The target is a CopY family transcriptional regulator from Eubacteriales, possibly just one domain of it.

Target sequence: MTHLQKRGAQMGRFSELSDCELTTMKCIWDSAEPVTAHEIIRQLKKNYGLNYKESTVYTFLKKLKDKGFANSYRQGVTFYFPIREEEEYRSLHLNRARDFWFKGSTTEMVRELFRLKPPTPEERDILMEILEHSC

Starting nanobody, numbered sequentially along the chain: EVQLVESGGGLVQAGGFLRLSCELRGSISGTSITAWFRQAPGKEREFVAGMLSTGRQLEFVKGRFTISRDNAKSTVYLQMSSLKPEDTAIYFCARVLARNGDLRPEDFAYWGRGTQVTVSS

In silico complex, binder last:
């Protein structure tokens, strides 16, 4: 992330997550129930191929707590749960990408998405319906 | 003003069922936790179960207690089944902002007056 992005988009709402912190947080968001650090370590390895030391994962978890994304409680062992939901984070980053890379243009952002992966016929039909009902 | 009003306690035979209710009055800005604690005679309050205002459950008593909510009634429930005499306690509803503390009794800002649950053998 550039200094400009930090200045313009994120001040006053919540802290930006590093790639490692975000992937760790994704493990928490994807868990239906509060989750232990050992389960998070297992998910990082299984789903992302990331073999972090246990102490490194605890550092990420501490940063997630300090940034207000997660908290924990102890019941025999420590369980982690999300405070902020993934949808909030995702919406913020979609808006930032549109504003920063596409000068606020939804149409240019959509054009790039379709250039990278053309829509299937089914996707095209759904998109047309969305547009008709959005207006 | 935040208020918590518990109900549903009482006397029940071992193996029985009770549903405790916690009516949530007032609002808290931000993600909050509503939790049930219990306190048996001579013991400290202990966490039983909790629920985030986002709908996520924080803990289950394995196979016996289930936490749920009804947003239309602003009420959180503790469904207790297969009750044992050792479940006898005063059950308290409590509430706190989710980023505050480590979910210990001293971290909770708002408490109900409690409801007695007595399980006879």
């Amino acid at each position: 992330m550039t200094h400009l992005q930090k200045r313009g988009a994120q001040m006053g709402r919540f802290s930006e997550l590093s790639d490692c912190e975000l992937t760790t947080m994704k493990c928490i968001w994807d868990s239906a129930e509060p989750v232990t650090a050992h389960e998070i370590i297992r998910q990082l390895k299984k789903n992302y191929g990331l073999n972090y030391k246990e102490s490194t994962v605890y550092t990420f978890l501490k940063k997630l707590k300090d940034k207000g994304f997660a908290n924990s409680y102890r019941q025999g062992v420590t369980f982690y749960f999300p405070i902020r939901e993934e949808e909030e984070y995702r919406s913020l980053h979609l808006n930032r990408a549109r504003d920063f890379w596409f000068k606020g243009s939804t149409t240019e952002m959509v054009r790039e998405l379709f250039r990278l992966k053309p829509p299937t016929p089914e996707e095209r039909d759904i998109l047309m319906e969305i547009l008709e009902h959005s207006c | 003003e935040v208020q918590l009003v518990e109900s549903g306690g009482g006397l029940v035979q071992a193996g029985g069922f009770l549903r405790l209710s916690c009516e949530l009055r007032g609002s808290i800005s931000g993600t909050s936790i509503t939790a049930w604690f219990r306190q048996a005679p001579g013991k400290e309050r202990e966490f039983v179960a909790g629920m985030l205002s986002t709908g996520r459950q924080l803990e289950f008593v394995k196979g016996r207690f289930t936490i749920s909510r009804d947003n239309a009634k602003s009420t959180v429930y503790l469904q207790m089944s297969s009750l044992k005499p050792e479940d006898t306690a005063i059950y308290f509803c409590a509430r706190v902002l989710a980023r505050n503390g480590d979910l210990r009794p001293e971290d909770f800002a708002y408490w109900g007056r409690g409801t007695q649950v007595t399980v006879s053998s």

All the structures and binding effects here come from computation, and none has been checked by experiment.

## Mutant 1: R56F

We begin in the binder's CDR2 with R56F, and predicted affinity is far higher. The arginine forms a salt bridge with target E85 and hydrogen bonds to the backbone of W29 and S31. Phenylalanine gives these up, and the bond from binder T54 to E85 also goes. In exchange, the ring lies against target A32, E33, P34 and F81 while staying on P82. This patch seems to value a broad nonpolar face above those polar links. We carry R56F forward.

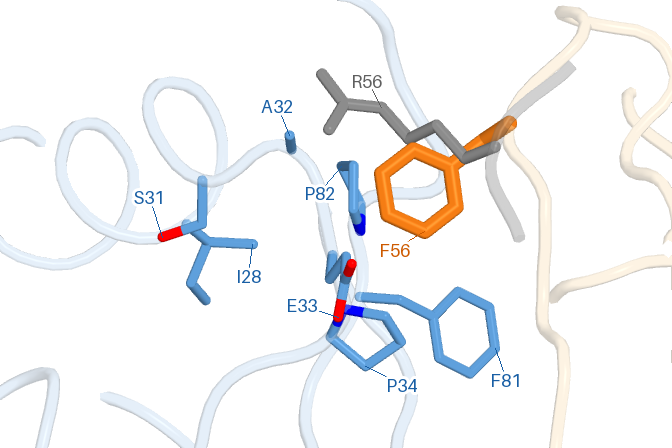
R56F beside target E33, P34, F81 and P82, with the old side chain gray, the new one orange and target residues blue. These views use one predicted model apiece and draw its polar contacts as dashes; the text goes by what most predictions agree on, which may be fewer bonds.

## Mutant 2: F56I

At the same position, F56I ranks much worse than the best design so far. Isoleucine touches target P34 and P82 but loses A32, E33 and F81. New contacts elsewhere, including a hydrogen bond from binder T31 to the backbone of target I83, do not compensate. Being hydrophobic is apparently not enough here, and F56 stays.

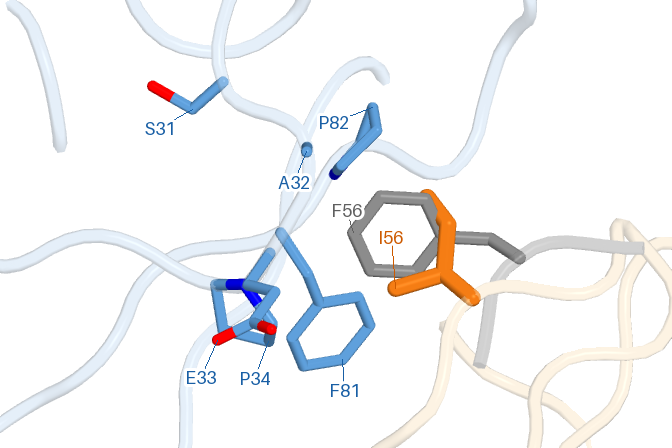
F56I with target A32, E33, P34, F81 and P82.

## Mutant 3: L103I

Moving to CDR3, L103I is predicted to impair binding severely. Leucine rests on target Y73, and isoleucine keeps that contact and adds F81. Meanwhile, binder L58 shifts from target P34 to Y73. These contacts do not readily explain so large a drop. We keep the leucine.

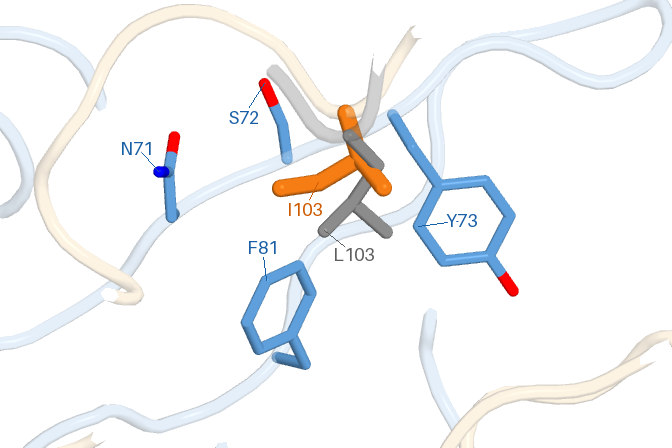
L103I near target Y73 and F81.

## Mutant 4: T31I and D102T

With T31I in CDR1 and D102T in CDR3, computed binding goes up. Binder T31 sits against target I83, and the larger, nonpolar isoleucine extends to R84 as well. At binder position 102, both residues only graze target S72 and Y73. The wider contact at 31 is a plausible cause, but we cannot separate the changes. Both enter the best design so far.

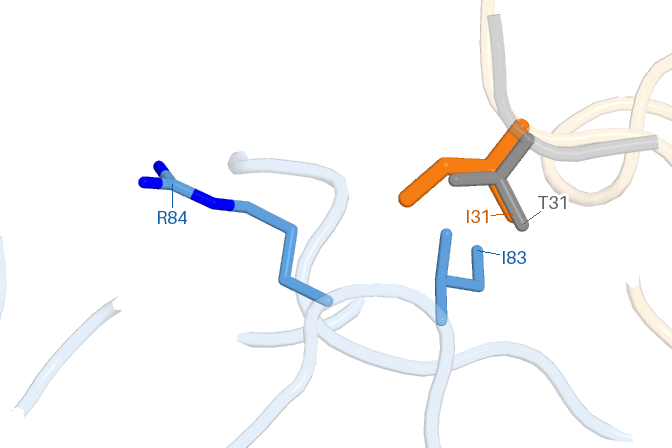
T31I beside target I83 and R84.

## Mutant 5: L58M and R99Y

Pairing L58M in CDR2 with R99Y in CDR3 is expected to hurt a great deal. Methionine keeps the leucine's contacts with target P34 and F81. Tyrosine settles against target G68 and I83, but the backbone hydrogen bond from position 99 to target N71 disappears, and binder I31 leaves R84. Those losses may matter, although either change could be responsible. Neither is kept.

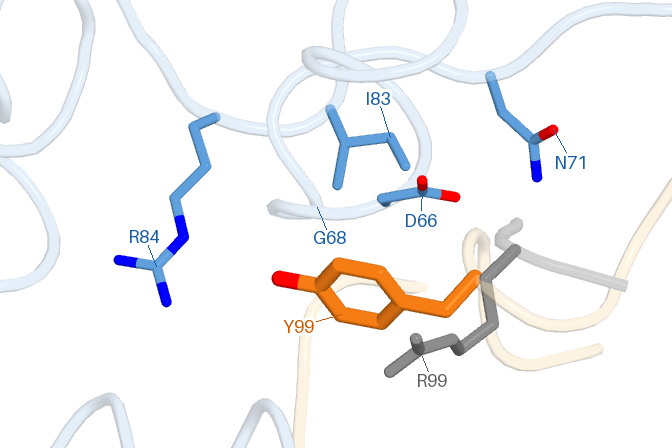
R99Y among target G68, N71, I83 and R84.

## Mutant 6: L58Y and G101H

Next come L58Y and G101H, and the mutant ranks far worse. In the best design so far, binder L58 nestles against target P34 and F81, while G101 in CDR3 bonds through its backbone to target N71. Both replacements add bulk, so crowding is possible. However, the mutant has no reliable modeled placement from which to read new contacts, and we set it aside.

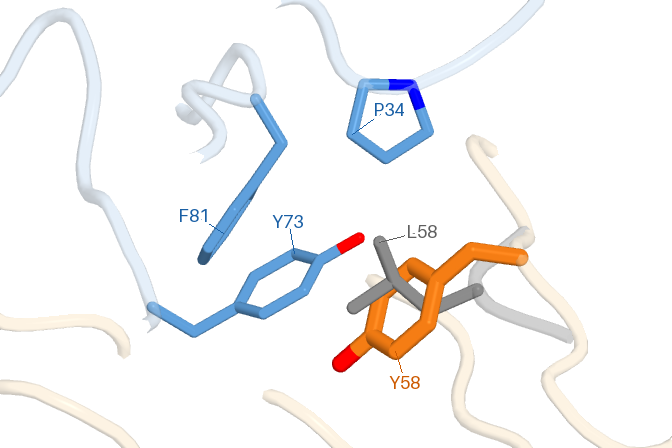
L58Y laid onto the earlier design's pose, near target P34, Y73 and F81.

## Mutant 7: I31L and L58V

For I31L with L58V, predicted affinity is much lower. Leucine reshapes the side chain touching target I83 and R84, and valine shortens the one reaching P34 and F81. Even such conservative changes might spoil a close fit, but the binding geometry is too uncertain to tell. Both are dropped.

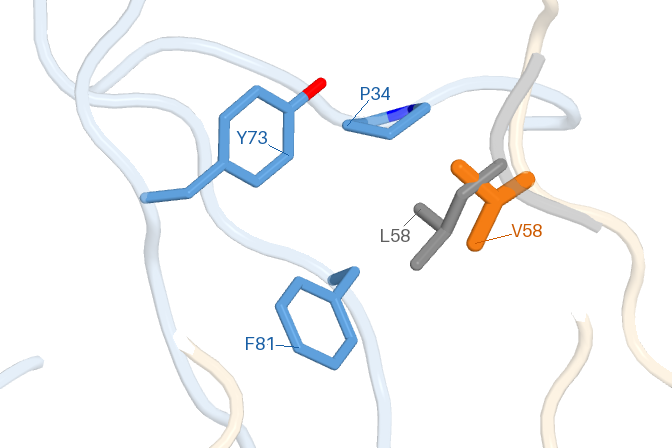
L58V superimposed on the earlier design's pose, with target P34, Y73 and F81.

## Mutant 8: F56R and R99Y

When F56R accompanies R99Y, computed binding falls sharply, and the binder has no dependable position on the target. We have removed the ring covering target E33, P34, F81 and P82, and repeated a change that earlier coincided with losing a bond to N71. Either could contribute, and we keep neither.

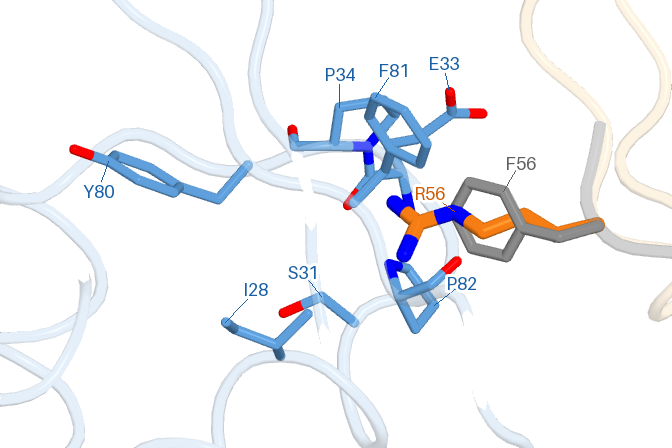
F56R laid onto the earlier design's pose, near target E33, P34, F81 and P82.

## Mutant 9: T54S and L58F

Within CDR2, T54S and L58F together are predicted to impair binding greatly. Serine removes a methyl group from the residue touching target E85, while phenylalanine puts a rigid ring where leucine meets P34 and F81. The modeled arrangement is too doubtful to show which matters, and the best design so far stands.

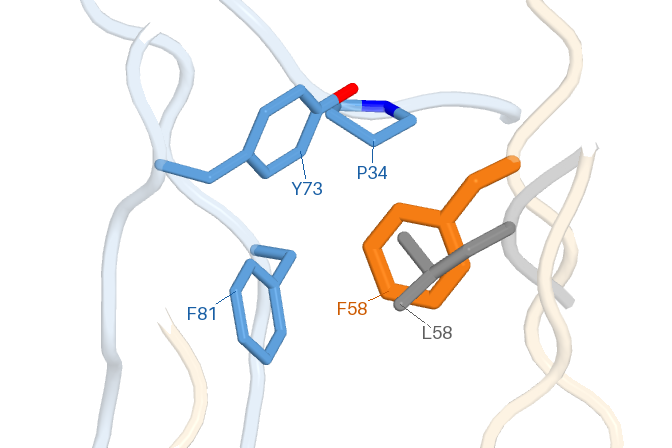
L58F with target P34, Y73 and F81.

## Mutant 10: G101Y

On its own, G101Y ranks far worse, with no trustworthy picture of the complex. Glycine's backbone bonds to N71 in a target strand. That close approach may leave little room for a side chain, or may need glycine's freedom to bend. G101 stays.

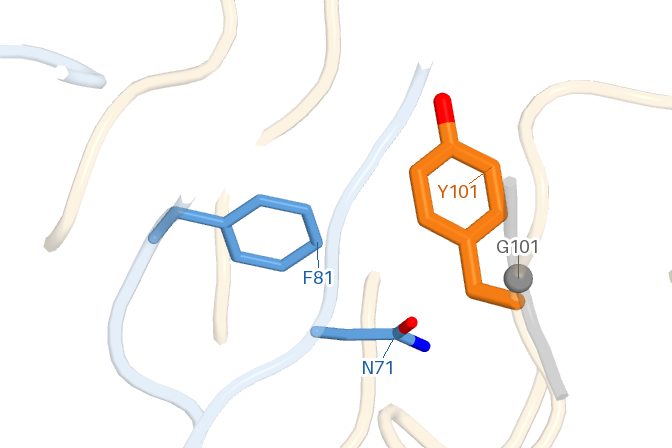
G101Y beside target N71 and F81.

## Mutant 11: L103K

The single change L103K is expected to hurt badly. It puts a flexible, charged side chain where leucine leans on the ring of target Y73. Partly burying that charge could be costly, though the new contacts cannot be modeled with confidence. Since isoleucine also ranks poorly here, leucine's shape may matter alongside its nonpolar character, and we retain it.

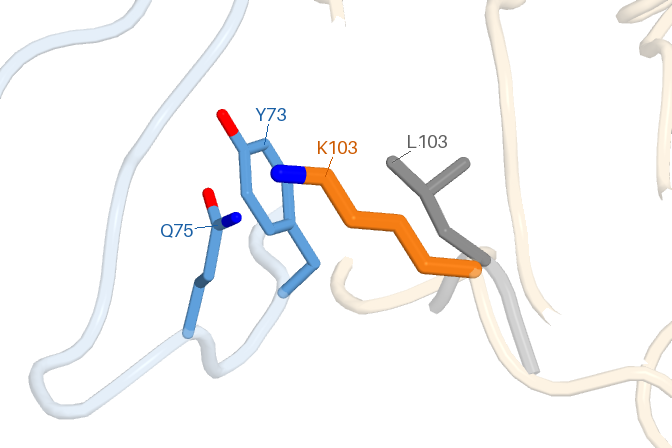
L103K overlaid on the earlier design's pose, beside target Y73 and Q75.

## Mutant 12: F56I and N100D

Combining F56I with N100D in CDR3 leaves predicted affinity far lower. Isoleucine again holds target P34 and P82 but not E33 or F81. Binder N100 only brushes target N71, and aspartate finds no lasting partner. Elsewhere, binder L58 gains target Y73, but binder I33 loses F81 and binder F60 loses Y73. F56I is damaging alone, so we learn little about N100D and discard both.

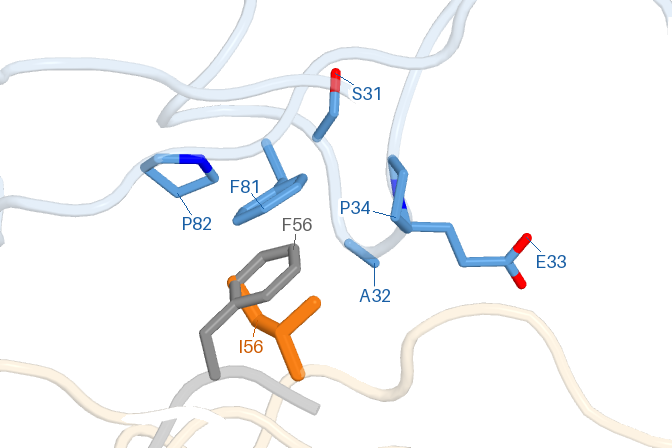
F56I among target E33, P34, F81 and P82.

## Mutant 13: F56I and Q57T

With F56I and the neighboring Q57T, computed binding goes down steeply. Binder Q57 has no stable contact, and threonine just skims target P34. Isoleucine shows the same reduced footprint, while binder L58 trades P34 for Y73. The missing ring is probably enough to explain the result, and neither change continues.

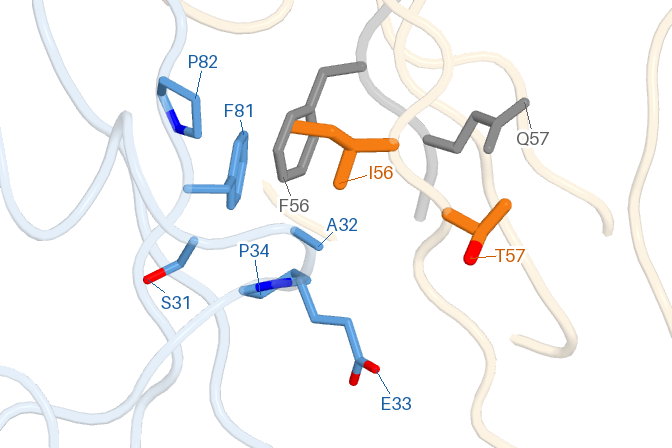
F56I and Q57T near target E33, P34, F81 and P82.

## Mutant 14: F56Y and L103Q

The pair F56Y and L103Q ranks much worse, and its placement on the target is uncertain. Tyrosine keeps the ring by target P34, F81 and P82 but adds a hydroxyl, while glutamine brings a polar group toward Y73. Position 103 is already sensitive, so we cannot conclude that tyrosine alone is unsuitable. We leave both behind.

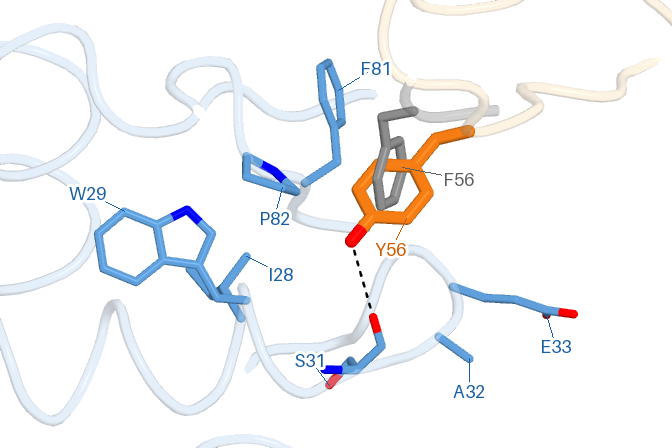
F56Y with target W29, S31, E33, F81 and P82.

## Mutant 15: L52V and G101P

L52V in CDR2, together with G101P, is predicted to impair binding heavily. Valine keeps target F81, proline keeps the backbone bond to N71, and both add contact with I83. But binder A98 loses its own backbone bond to N71, and binder I31 and L58 lose target R84 and P34, respectively. Local gains seem to come at the expense of the wider fit, so we keep L52 and G101.

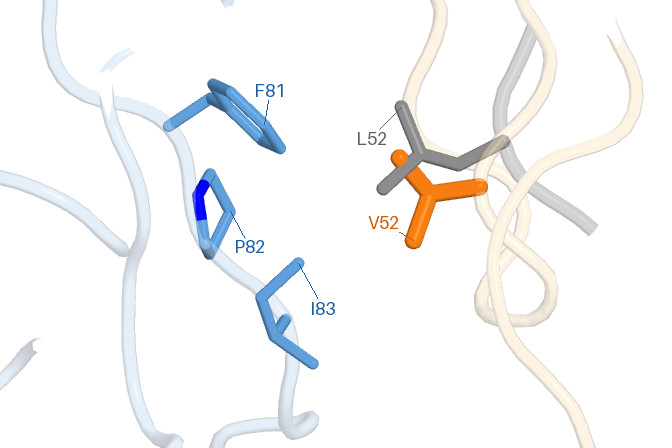
L52V beside target F81, P82 and I83.

## Mutant 16: R99Q and T102Q

In CDR3, R99Q and T102Q give higher predicted affinity. Binder Q99 preserves the arginine's backbone bond to target N71, adds hydrogen bonds to the backbone of K65 and D66 in a target helix, and touches G68. Binder Q102 rests against target S72, which threonine only grazes. Glutamine's long, neutral side chain seems well suited to this polar edge, though the credit cannot be divided. Both changes join the best design so far.

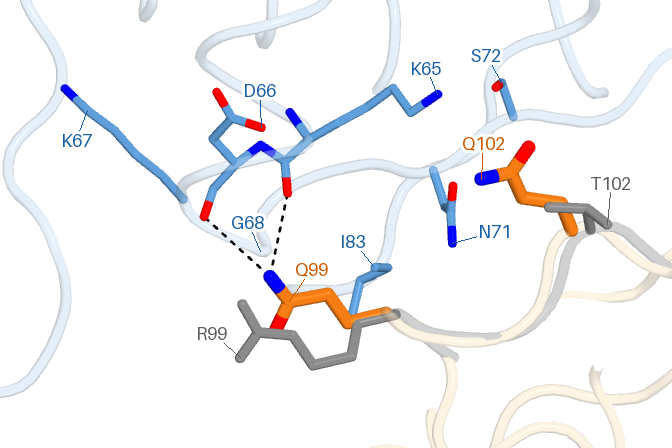
R99Q and T102Q with target K65, D66, G68, N71 and S72.

## Mutant 17: F56L

Back in CDR2, F56L sends computed binding far down. Leucine retains target P82 but loses E33, P34 and F81. The salt bridge from binder K62 to target E33 also goes, as do the contacts of binder Q99 with K65 and G68. The ring may therefore help seat the whole nanobody, and it stays.

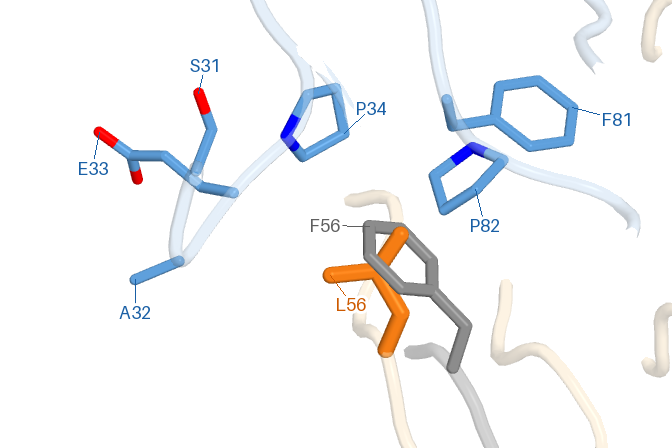
F56L near target E33, P34, F81 and P82.

## Mutant 18: F56L and G101E

F56L combined with G101E is expected to hurt considerably. We lose the ring over target P34, F81 and P82, and add a charged side chain where glycine approaches N71. No reliable arrangement emerges, and since F56L alone ranks poorly, the glutamate's share is unknown. Neither is adopted.

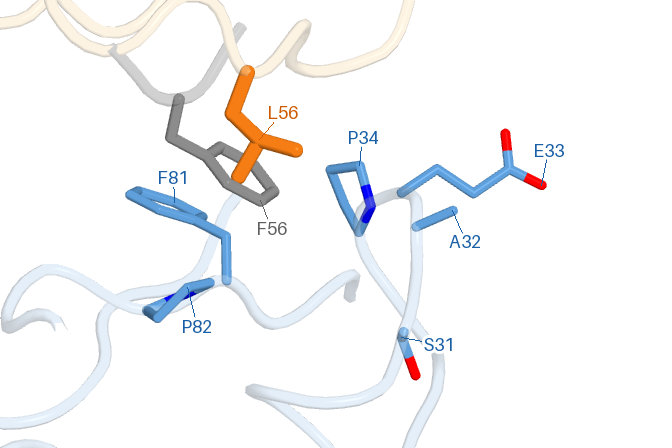
F56L with target S31, A32, E33, P34, F81 and P82.

## What the predictions favor

The best design overall is mutant 16, which differs from the start by T31I, R56F, R99Q and D102Q. It ranks far better than the starting nanobody, and its interface is modeled with confidence.

Final sequence: EVQLVESGGGLVQAGGFLRLSCELRGSISGISITAWFRQAPGKEREFVAGMLSTGFQLEFVKGRFTISRDNAKSTVYLQMSSLKPEDTAIYFCARVLAQNGQLRPEDFAYWGRGTQVTVSS

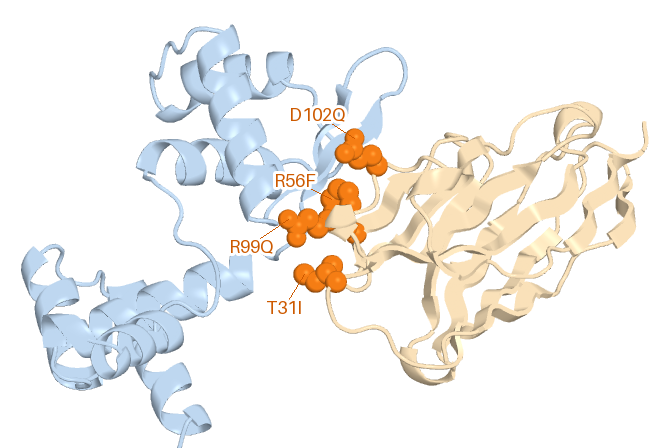
The final complex, with the target pale blue, the binder pale orange and side chains that differ from the start as orange spheres.

The predictions most clearly favor phenylalanine at binder position 56, spanning target E33, P34, F81 and P82. Around it, nonpolar binder residues I33, L52 and L58 cover target F81, binder I31 meets I83 and R84, and binder L103 and F60 meet Y73.

Along the polar edge, they favor backbone hydrogen bonds from binder A98, Q99 and G101 to target N71. Glutamines at 99 and 102, supported only as a pair, reach the target helix and S72.

They argue against arginine or aliphatic residues at 56, isoleucine or lysine at 103, and a bulky residue at 101. Every replacement of binder L58 also ranks worse, though always alongside another change. Above all, avoid gaining a local contact at the cost of those that seat the rest of the binder.